# Fitting an antibody Fv to ThiS

The target was ThiS from Verrucomicrobiales, a small sulfur carrier in thiamine biosynthesis. The site combined exposed strands, neighboring loops, a short helix and the C-terminal tail.

Target sequence: MTIILNGAPAQTSASTVSELLDELGLADKPVIVEHNQAALLKTEHQSASITENDQLEVITLAAGG

Starting Fv: VH: EVQLVESGGGLVQPGGSLRLSCAASGFDIDDALINWVRQAPGKGLEWVSWILPKIGSTYYADSVKGRFTISRDNAKNSLSLQMNSLRDEDTAVYYCAREPLEGVPNDKNVWGQGTTVTVSS VL: DIQMTQSPSSVSASVGDRVTITCRASQGVANNLAWYQQKPGKAPKFLIYAASNLESGVPSRFSGSGSGTDFTLTISSLQPEDFATYYCLQIWDYPLTFGGGTKVEIK

Predicted complex (target, then binder):
């Protein structure tokens, strides 16, 4: 499916935010996710479904550096 | 050089308001994740709020949610913390600090010197 | 919220001593743990990111270890400039939370 990731079109096979983060190699990274302009807690990533043309912002802290 | 400078601290009565400012130099504040962190006298550090780069989504600790508002002024390259309904427990030194982000070149952790807020009858 | 329990709350030590500070998270944070140093009247100074990586300019006598819930900051040979208060910070999930601090003071 196609989503808008950080302002750009992206292809993904993920059905949840957690799966998207796995695809991106970010599962264990300090990320902040906004799904359609709604902030998600880490515990919400597993249940947050992704649909066609969803807007996702993923910001990764530089692991504190 | 990269700097953050806080200002606007002072003495205020409970229930009052203050607006803190954090002026950035050496980088574009729109590209940065900026926190407010506070420290009560003789106590540890407490995260208060942050504003995300670009879109500027805001997040707050439960202790200040609904009373404090973080905002960013890109034209002035600064951010503010509007503090309303102040309580004794809000007495602290308030720091603004830049959190480095992955994928941003030369992005370093930077702290201001702090500004003191005293909430007292 | 993720609670960070830091111990000891203080330690008295001499120059040259090995100092170990621990931090425990109430739930797993993977390696998303930072360490800060703070001297009186100064802003905190960043030391360690991702549990074990030294920030640029931090002396090699500082080291960090751990993952999940249990983390350690070690100063292998304490120097006069290392007398300060040390804080851990989890950056896994908001709200971000600091440990209560460990004051390292002269014996």
């Amino acid at each position: 499916m196609t989503i808008i990731l950080n302002g750009a079109p992206a292809q993904t096979s993920a059905s949840t935010v957690s799966e998207l983060l796995d695809e991106l190699g970010l599962a264990d990274k300090p990320v902040i996710v906004e799904h359609n302009q709604a902030a998600l807690l880490k515990t919400e990533h597993q249940s947050a479904s992704i649909t066609e043309n969803d807007q996702l912002e993923v910001i990764t802290l530089a692991a504190g550096g | 050089e990269v700097q953050l400078v806080e200002s606007g601290g002072g003495l205020v009565q409970p229930g009052g308001s203050l607006r803190l400012s954090c002026a950035a130099s050496g980088f574009d504040i729109d590209d940065a994740l900026i926190n407010w962190v506070r420290q009560a006298p003789g106590k540890g550090l407490e995260w208060v709020s942050w504003i995300l780069p670009k879109i500027g989504s805001t997040y707050y600790a439960d202790s200040v949610k609904g009373r404090f508002t973080i905002s960013r002024d890109n034209a002035k390259n600064s951010l503010s913390l509007q503090m309303n309904s102040l309580r004794d427990e809000d007495t602290a030194v308030y720091y603004c600090a830049r959190e480095p982000l992955e994928g941003v070149p030369n992005d370093k952790n930077v702290w201001g010197q702090g500004t003191t807020v005293t909430v007292s009858s | 919220d993720i609670q960070m329990t830091q111990s000891p709350s203080s330690v008295s030590a001499s120059v040259g001593d090995r100092v170990t500070i621990t931090c425990r998270a109430s739930q797993g944070v993977a390696n998303n743990l930072a360490w800060y140093q703070q001297k009186p009247g100064k802003a905190p100074k960043f030391l360690i990111y991702a549990a074990s990586n030294l920030e640029s300019g931090v002396p090699s006598r500082f080291s960090g270890s751990g993952s999940g819930t249990d983390f350690t900051l070690t100063i292998s040979s304490l120097q006069p400039e290392d007398f300060a208060t040390y804080y851990c910070l989890q950056i896994w999930d908001y709200p971000l939370t600091f440990g209560g601090g460990t004051k390292v003071e002269i014996k």

What each change did was judged from computed structures and their predicted interface quality, with nothing measured. Binder residues carry H: or L: for the heavy or light chain, target residues have no prefix, and numbering is sequential along each chain.

## The rim around Glu34 and Asp28

The first mutant, H:S57G + H:Y59Q, came out level with the starting design in the prediction. Both original residues had hydrogen-bonded to Glu34. Glycine still did so through its backbone, while glutamine only grazed Ala39. New packing, including H:Leu52 against Glu34, may have offset the missing tyrosine.

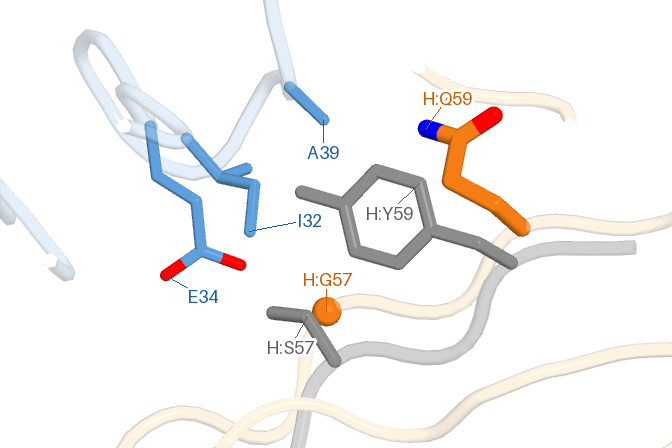
H:S57G + H:Y59Q near Ile32, Glu34 and Ala39, with old side chains gray, new ones orange and target residues blue. These views use one predicted model apiece and draw its polar contacts as dashes; the text counts only contacts that most of the models share.

H:K54L + H:S57D + H:D107S + L:Y94M also left predicted affinity about unchanged. H:Asp57 put a negative charge beside Glu34, and methionine gave up the tyrosine's contact with Leu41, while the other two positions stayed off the target. The contacts did not explain why this was tolerated.

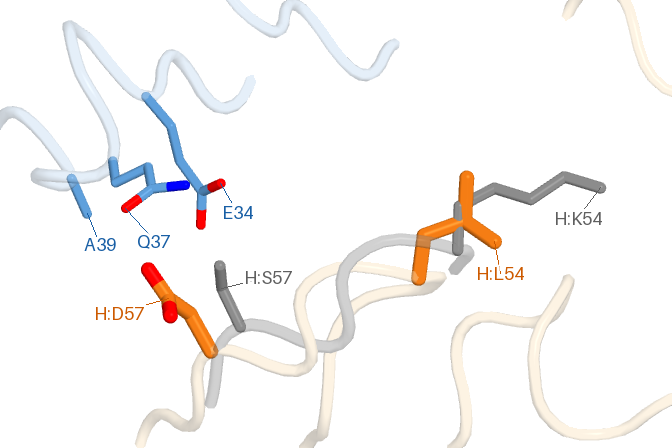
H:S57D + H:K54L, shown with Glu34, Gln37 and Ala39.

L:N31S + L:N32T + L:D93N brought neither a predicted gain nor a loss. Hydrogen bonds from L:Asn32 to the Asp28 backbone and from L:Asp93 to the Lys42 backbone disappeared. Threonine still lay against Pro30 and also reached Gly64, perhaps compensating. The starting design remained the current lead.

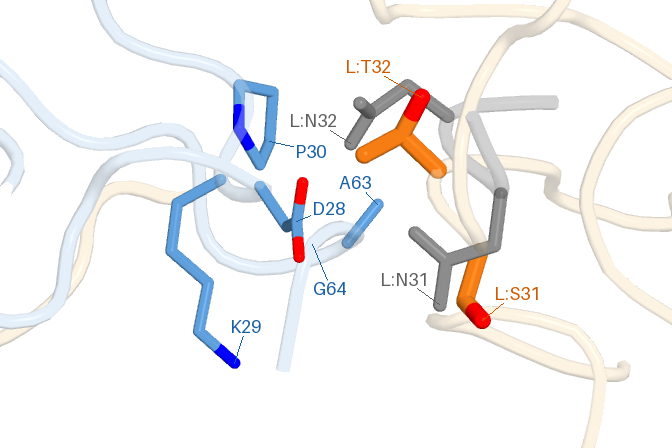
L:N32T + L:N31S with Asp28, Lys29, Pro30, Ala63 and Gly64.

## The Ile59 and Leu61 patch and its flanks

H:L101I + L:A30Y gave a predicted gain and became the current lead. Isoleucine covered Ile59 and Leu61 as leucine had, while tyrosine rested against Asp28, which alanine had scarcely reached. L:Trp92 added contact with Pro30, although H:Tyr59 and L:Asp93 lost their hydrogen bonds. Broader packing plausibly outweighed those bonds, but neither change was tested alone.

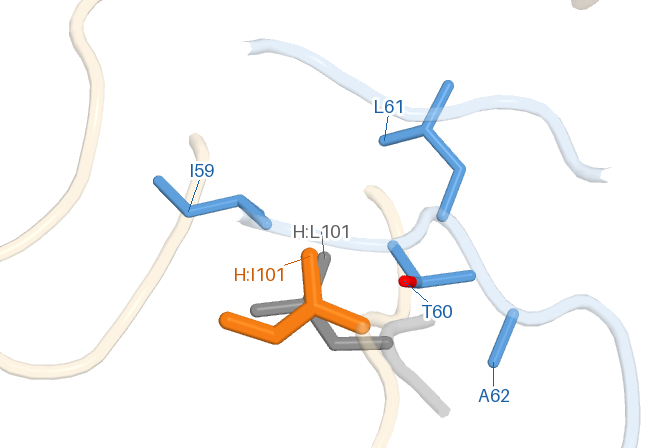
H:L101I beside Ile59, Thr60, Leu61 and Ala62.

H:L33I + L:E55R + L:D93L came out far behind the current lead in the prediction. Previously, H:Leu33 had skimmed Ile32 and Leu61, L:Glu55 had hydrogen-bonded to the Gly65 backbone, and L:Asp93 had touched Lys42. The mutant could not be placed reliably on the target, so reversing one charge and removing another beside a lysine were only possible causes.

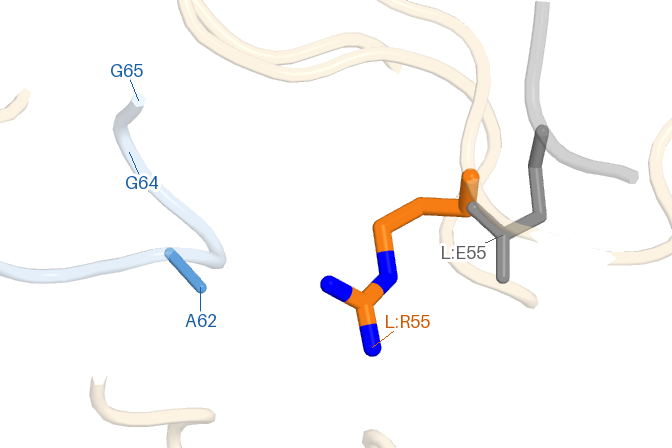
L:E55R, shown with Ala62, Gly64 and Gly65.

H:L52I + H:S57N + H:P100S + L:E55Q was expected to reduce affinity. Serine preserved proline's backbone bond to Ala62, and glutamine kept the bond to Gly65. Glu34, however, lost both its packing with H:Leu52 and its hydrogen bond with H:Ser57, and H:Ile101 slipped off Leu61. This suggested a poorer fit around Glu34 and the hydrophobic patch.

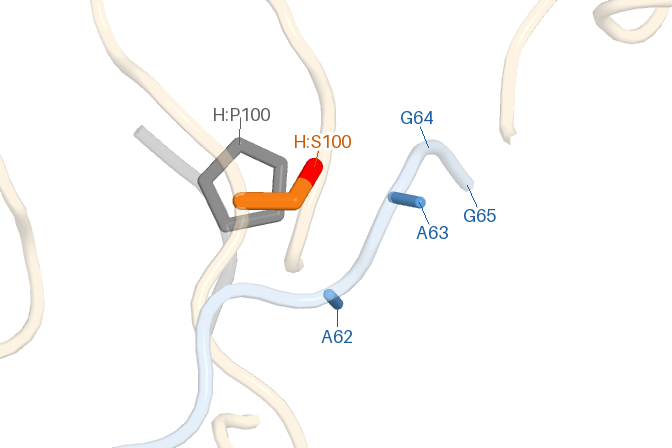
H:P100S with the tail from Ala62 to Gly65.

L:E55H + L:W92V produced a predicted loss. Tryptophan had spanned Asp28, Lys29, Pro30 and Lys42 and made a backbone bond to Lys42, whereas valine merely brushed that lysine. Histidine traded the Gly65 bond for contact with Ala63. A small side chain probably could not replace the broad indole ring, even with a new salt bridge between H:Glu102 and Lys29.

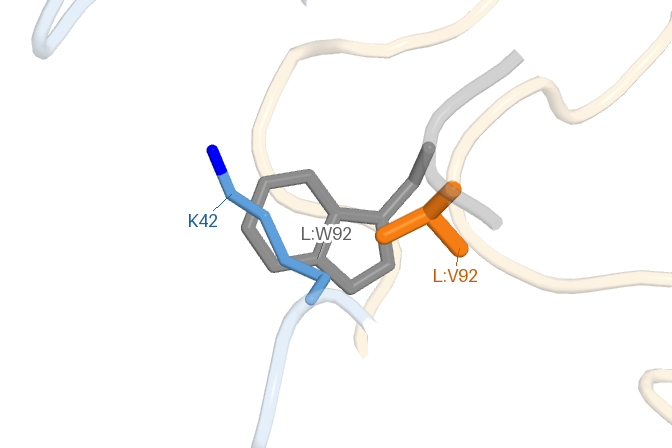
L:W92V near Lys42, with the old binder laid onto the new pose.

H:S57V + H:I101Y + L:Y30A fell behind in the prediction, with no dependable binding geometry to inspect. Valine lacked a hydroxyl to offer Glu34, tyrosine may have been too bulky against Ile59 and Leu61, and alanine removed the ring that had met Asp28. Any of these could have contributed.

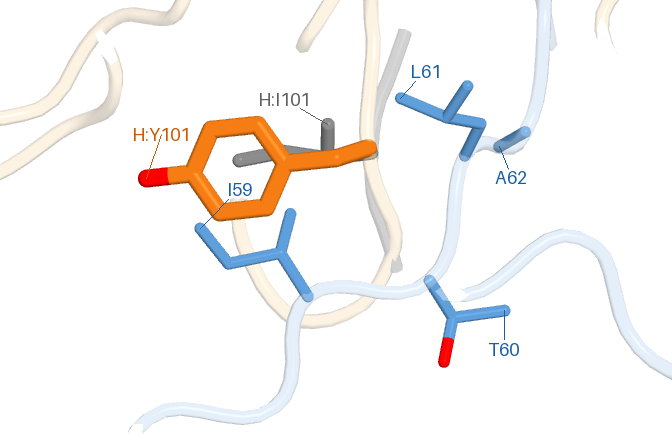
H:I101Y with Ile59, Thr60, Leu61 and Ala62.

A large predicted loss followed H:L52H + L:Y30R + L:E55A + L:D93Y. H:Leu52 had sat across Ile32, Glu34 and Ile59, a mostly nonpolar surface that might suit histidine poorly. The replaced light-chain residues had contacted Asp28, Gly65 and Lys42, respectively. The new complex was too uncertain to show which change mattered.

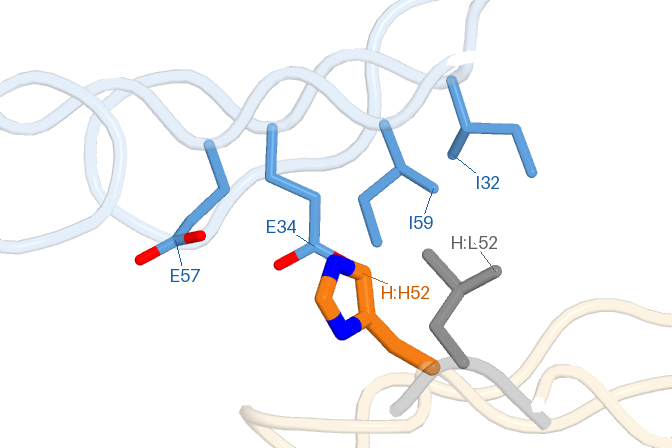
H:L52H among Ile32, Glu34, Glu57 and Ile59.

## The outer strand residues and the glycine tail

H:I55L + L:V29I was expected to leave affinity about where it was. Leucine gave up isoleucine's packing against Glu57 for glancing contact with Glu34 and Gln37, while the light-chain position had no consistent contact in either form. This edge seemed to accept either side-chain shape, and the current lead stayed in place.

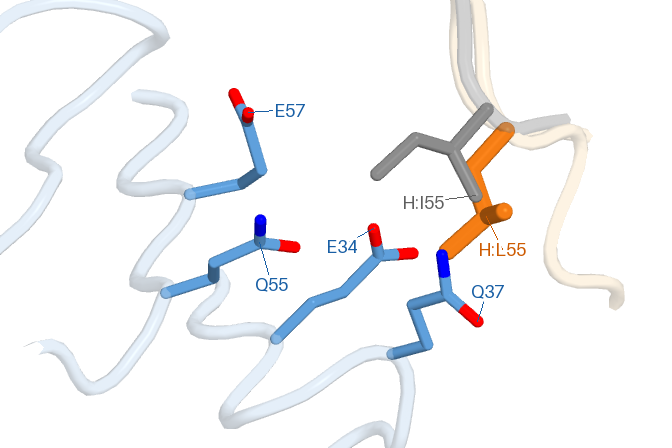
H:I55L with Glu34, Gln37, Gln55 and Glu57.

For H:S57Y + H:I101V + L:Y30S + L:E55D, the prediction was a loss. A large ring replaced the serine beside Glu34, and shorter side chains replaced those that had reached Ile59, Leu61, Asp28 and Gly65. Crowding at one spot and gaps at the others were plausible, but no trustworthy pose emerged to confirm either.

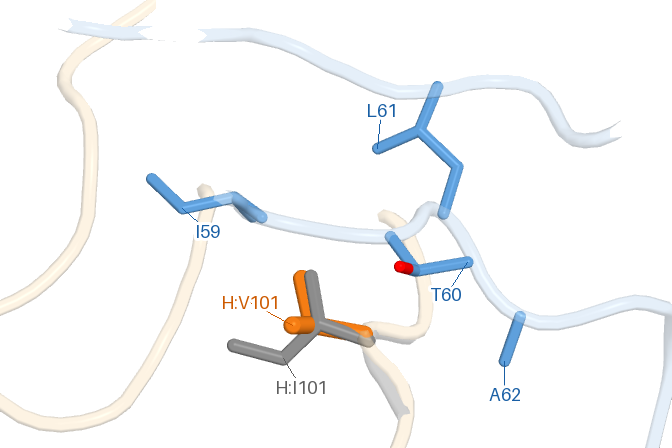
H:I101V alongside Ile59, Thr60, Leu61 and Ala62.

H:D28T + H:I34M + L:E55A + L:Y94S came out behind in the prediction. Neither heavy-chain position engaged the target before or after. Alanine lost the Gly65 hydrogen bond and serine lost the packing against Leu41, making the light-chain changes the likelier cause, though indirect heavy-chain effects remained possible.

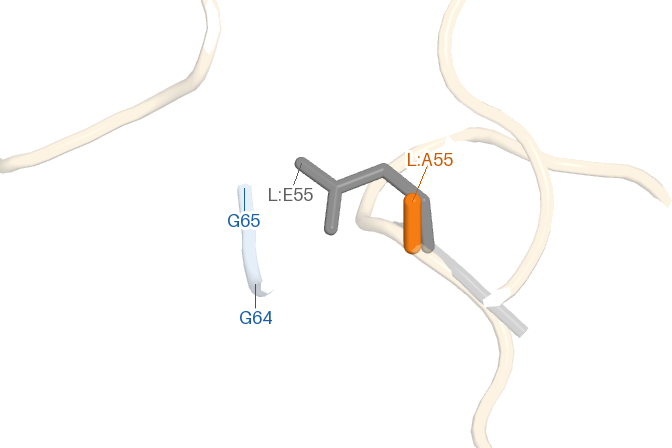
L:E55A near Gly64 and Gly65.

H:L33N + H:S57N + L:N32E was expected to reduce affinity sharply. It put a polar residue where leucine had bordered Ile32 and Leu61, replaced the serine bonded to Glu34, and introduced an acid where asparagine had bonded to the Asp28 backbone. Repulsion from Asp28 was a reasonable guess, but the mutant's placement was unresolved.

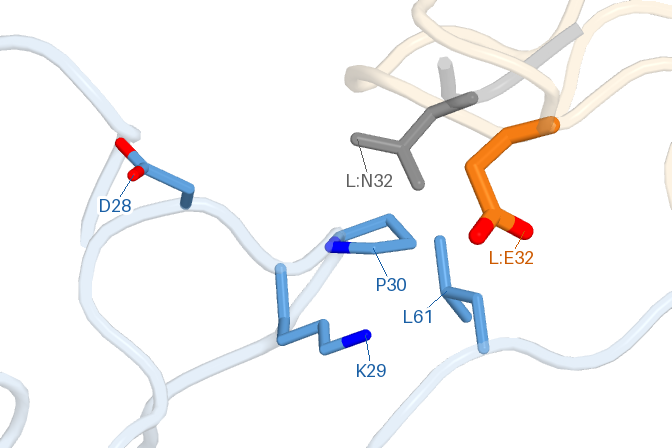
L:N32E with Asp28, Lys29, Pro30 and Leu61.

H:L33V + H:I55L + H:D107L + H:N109V came out ahead in the prediction, and all four changes entered the current lead. H:Val33 settled against Leu61, and H:Leu55 moved from Glu57 to Glu34 and Gln37. Previously unengaged CDR-H3 positions now met the tail: H:Leu107 made a backbone bond with Gly64, and H:Val109 touched Ala63. Meanwhile, H:Trp50 and H:Ile101 lost contact with Leu61. Since H:I55L had appeared in a neutral mutant, the other changes seemed likelier contributors.

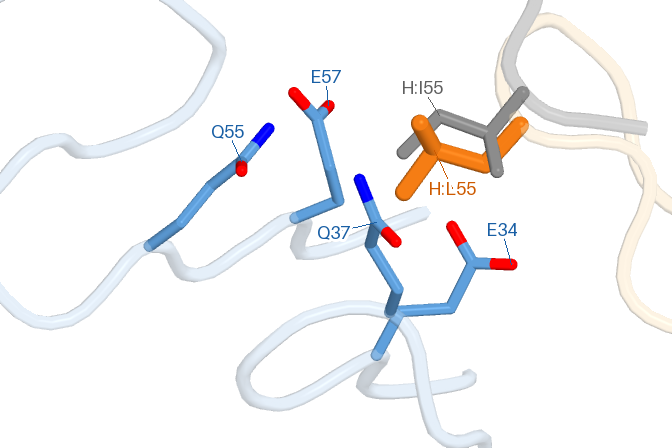
H:I55L in this combination, with Glu34, Gln37, Gln55 and Glu57.

H:A32S + H:S57T + L:L96F yielded a predicted gain over that lead and was carried forward. Threonine retained the hydrogen bond to Glu34, phenylalanine reached Leu61 where leucine had not, and H:Ser32 stayed off the target. H:Glu99 gained bonds to the backbone of Ala62 and Ala63, while the H:Leu107 bond to Gly64 and the H:Val109 contact with Ala63 disappeared. Fuller packing around Leu61 may have helped reseat the tail, though the changes were not separated.

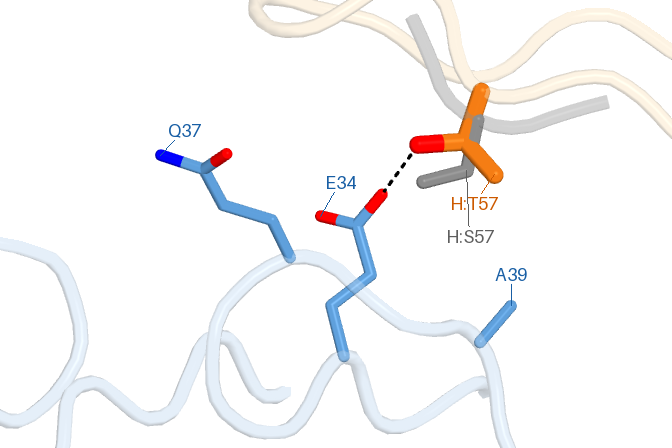
H:S57T beside Glu34, Gln37 and Ala39.

## What the ThiS surface asks of a binder

That last mutant was the best design overall, far ahead of the start in the prediction, with a moderately confident modelled interface. It carried H:A32S + H:L33V + H:I55L + H:S57T + H:L101I + H:D107L + H:N109V + L:A30Y + L:L96F.

Final Fv: VH: EVQLVESGGGLVQPGGSLRLSCAASGFDIDDSVINWVRQAPGKGLEWVSWILPKLGTTYYADSVKGRFTISRDNAKNSLSLQMNSLRDEDTAVYYCAREPIEGVPNLKVVWGQGTTVTVSS VL: DIQMTQSPSSVSASVGDRVTITCRASQGVYNNLAWYQQKPGKAPKFLIYAASNLESGVPSRFSGSGSGTDFTLTISSLQPEDFATYYCLQIWDYPFTFGGGTKVEIK

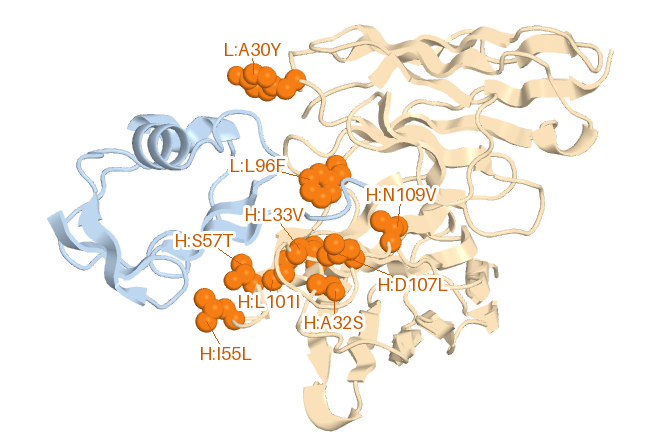
The final complex, with the target pale blue, the binder pale orange and side chains that differ from the start as orange spheres.

The predictions favored nonpolar cover for Ile32, Ile59 and Leu61, supplied by aromatic H:Trp50 and L:Phe96 and aliphatic H:Leu52, H:Pro53 and H:Ile101. They also favored broad light-chain rings: L:Tyr30 on Asp28, L:Trp92 between Asp28 and Lys42, and L:Tyr94 along Leu40 and Leu41.

The target's C-terminal stretch, ending in alanines and glycines, was held largely through its backbone. H:Glu102 and H:Pro100 paired main chain to main chain with Thr60 and Ala62, while the H:Glu99 side chain bonded along Ala62 to Gly65. At the rim, every lead kept a small hydroxyl residue, H:Ser57 or H:Thr57, facing Glu34, although glycine and aspartate were tolerated. H:Lys54 ended in a salt bridge with Glu57.

The predictions argued against shrinking L:Trp92, replacing L:Tyr30, putting polar residues over the hydrophobic patch or adding an acid beside Asp28. Every mutant that replaced L:Glu55 also fell behind, although its Gly65 bond was absent from the final model. All of these warnings came from combined changes, so each remains an inference about the individual position.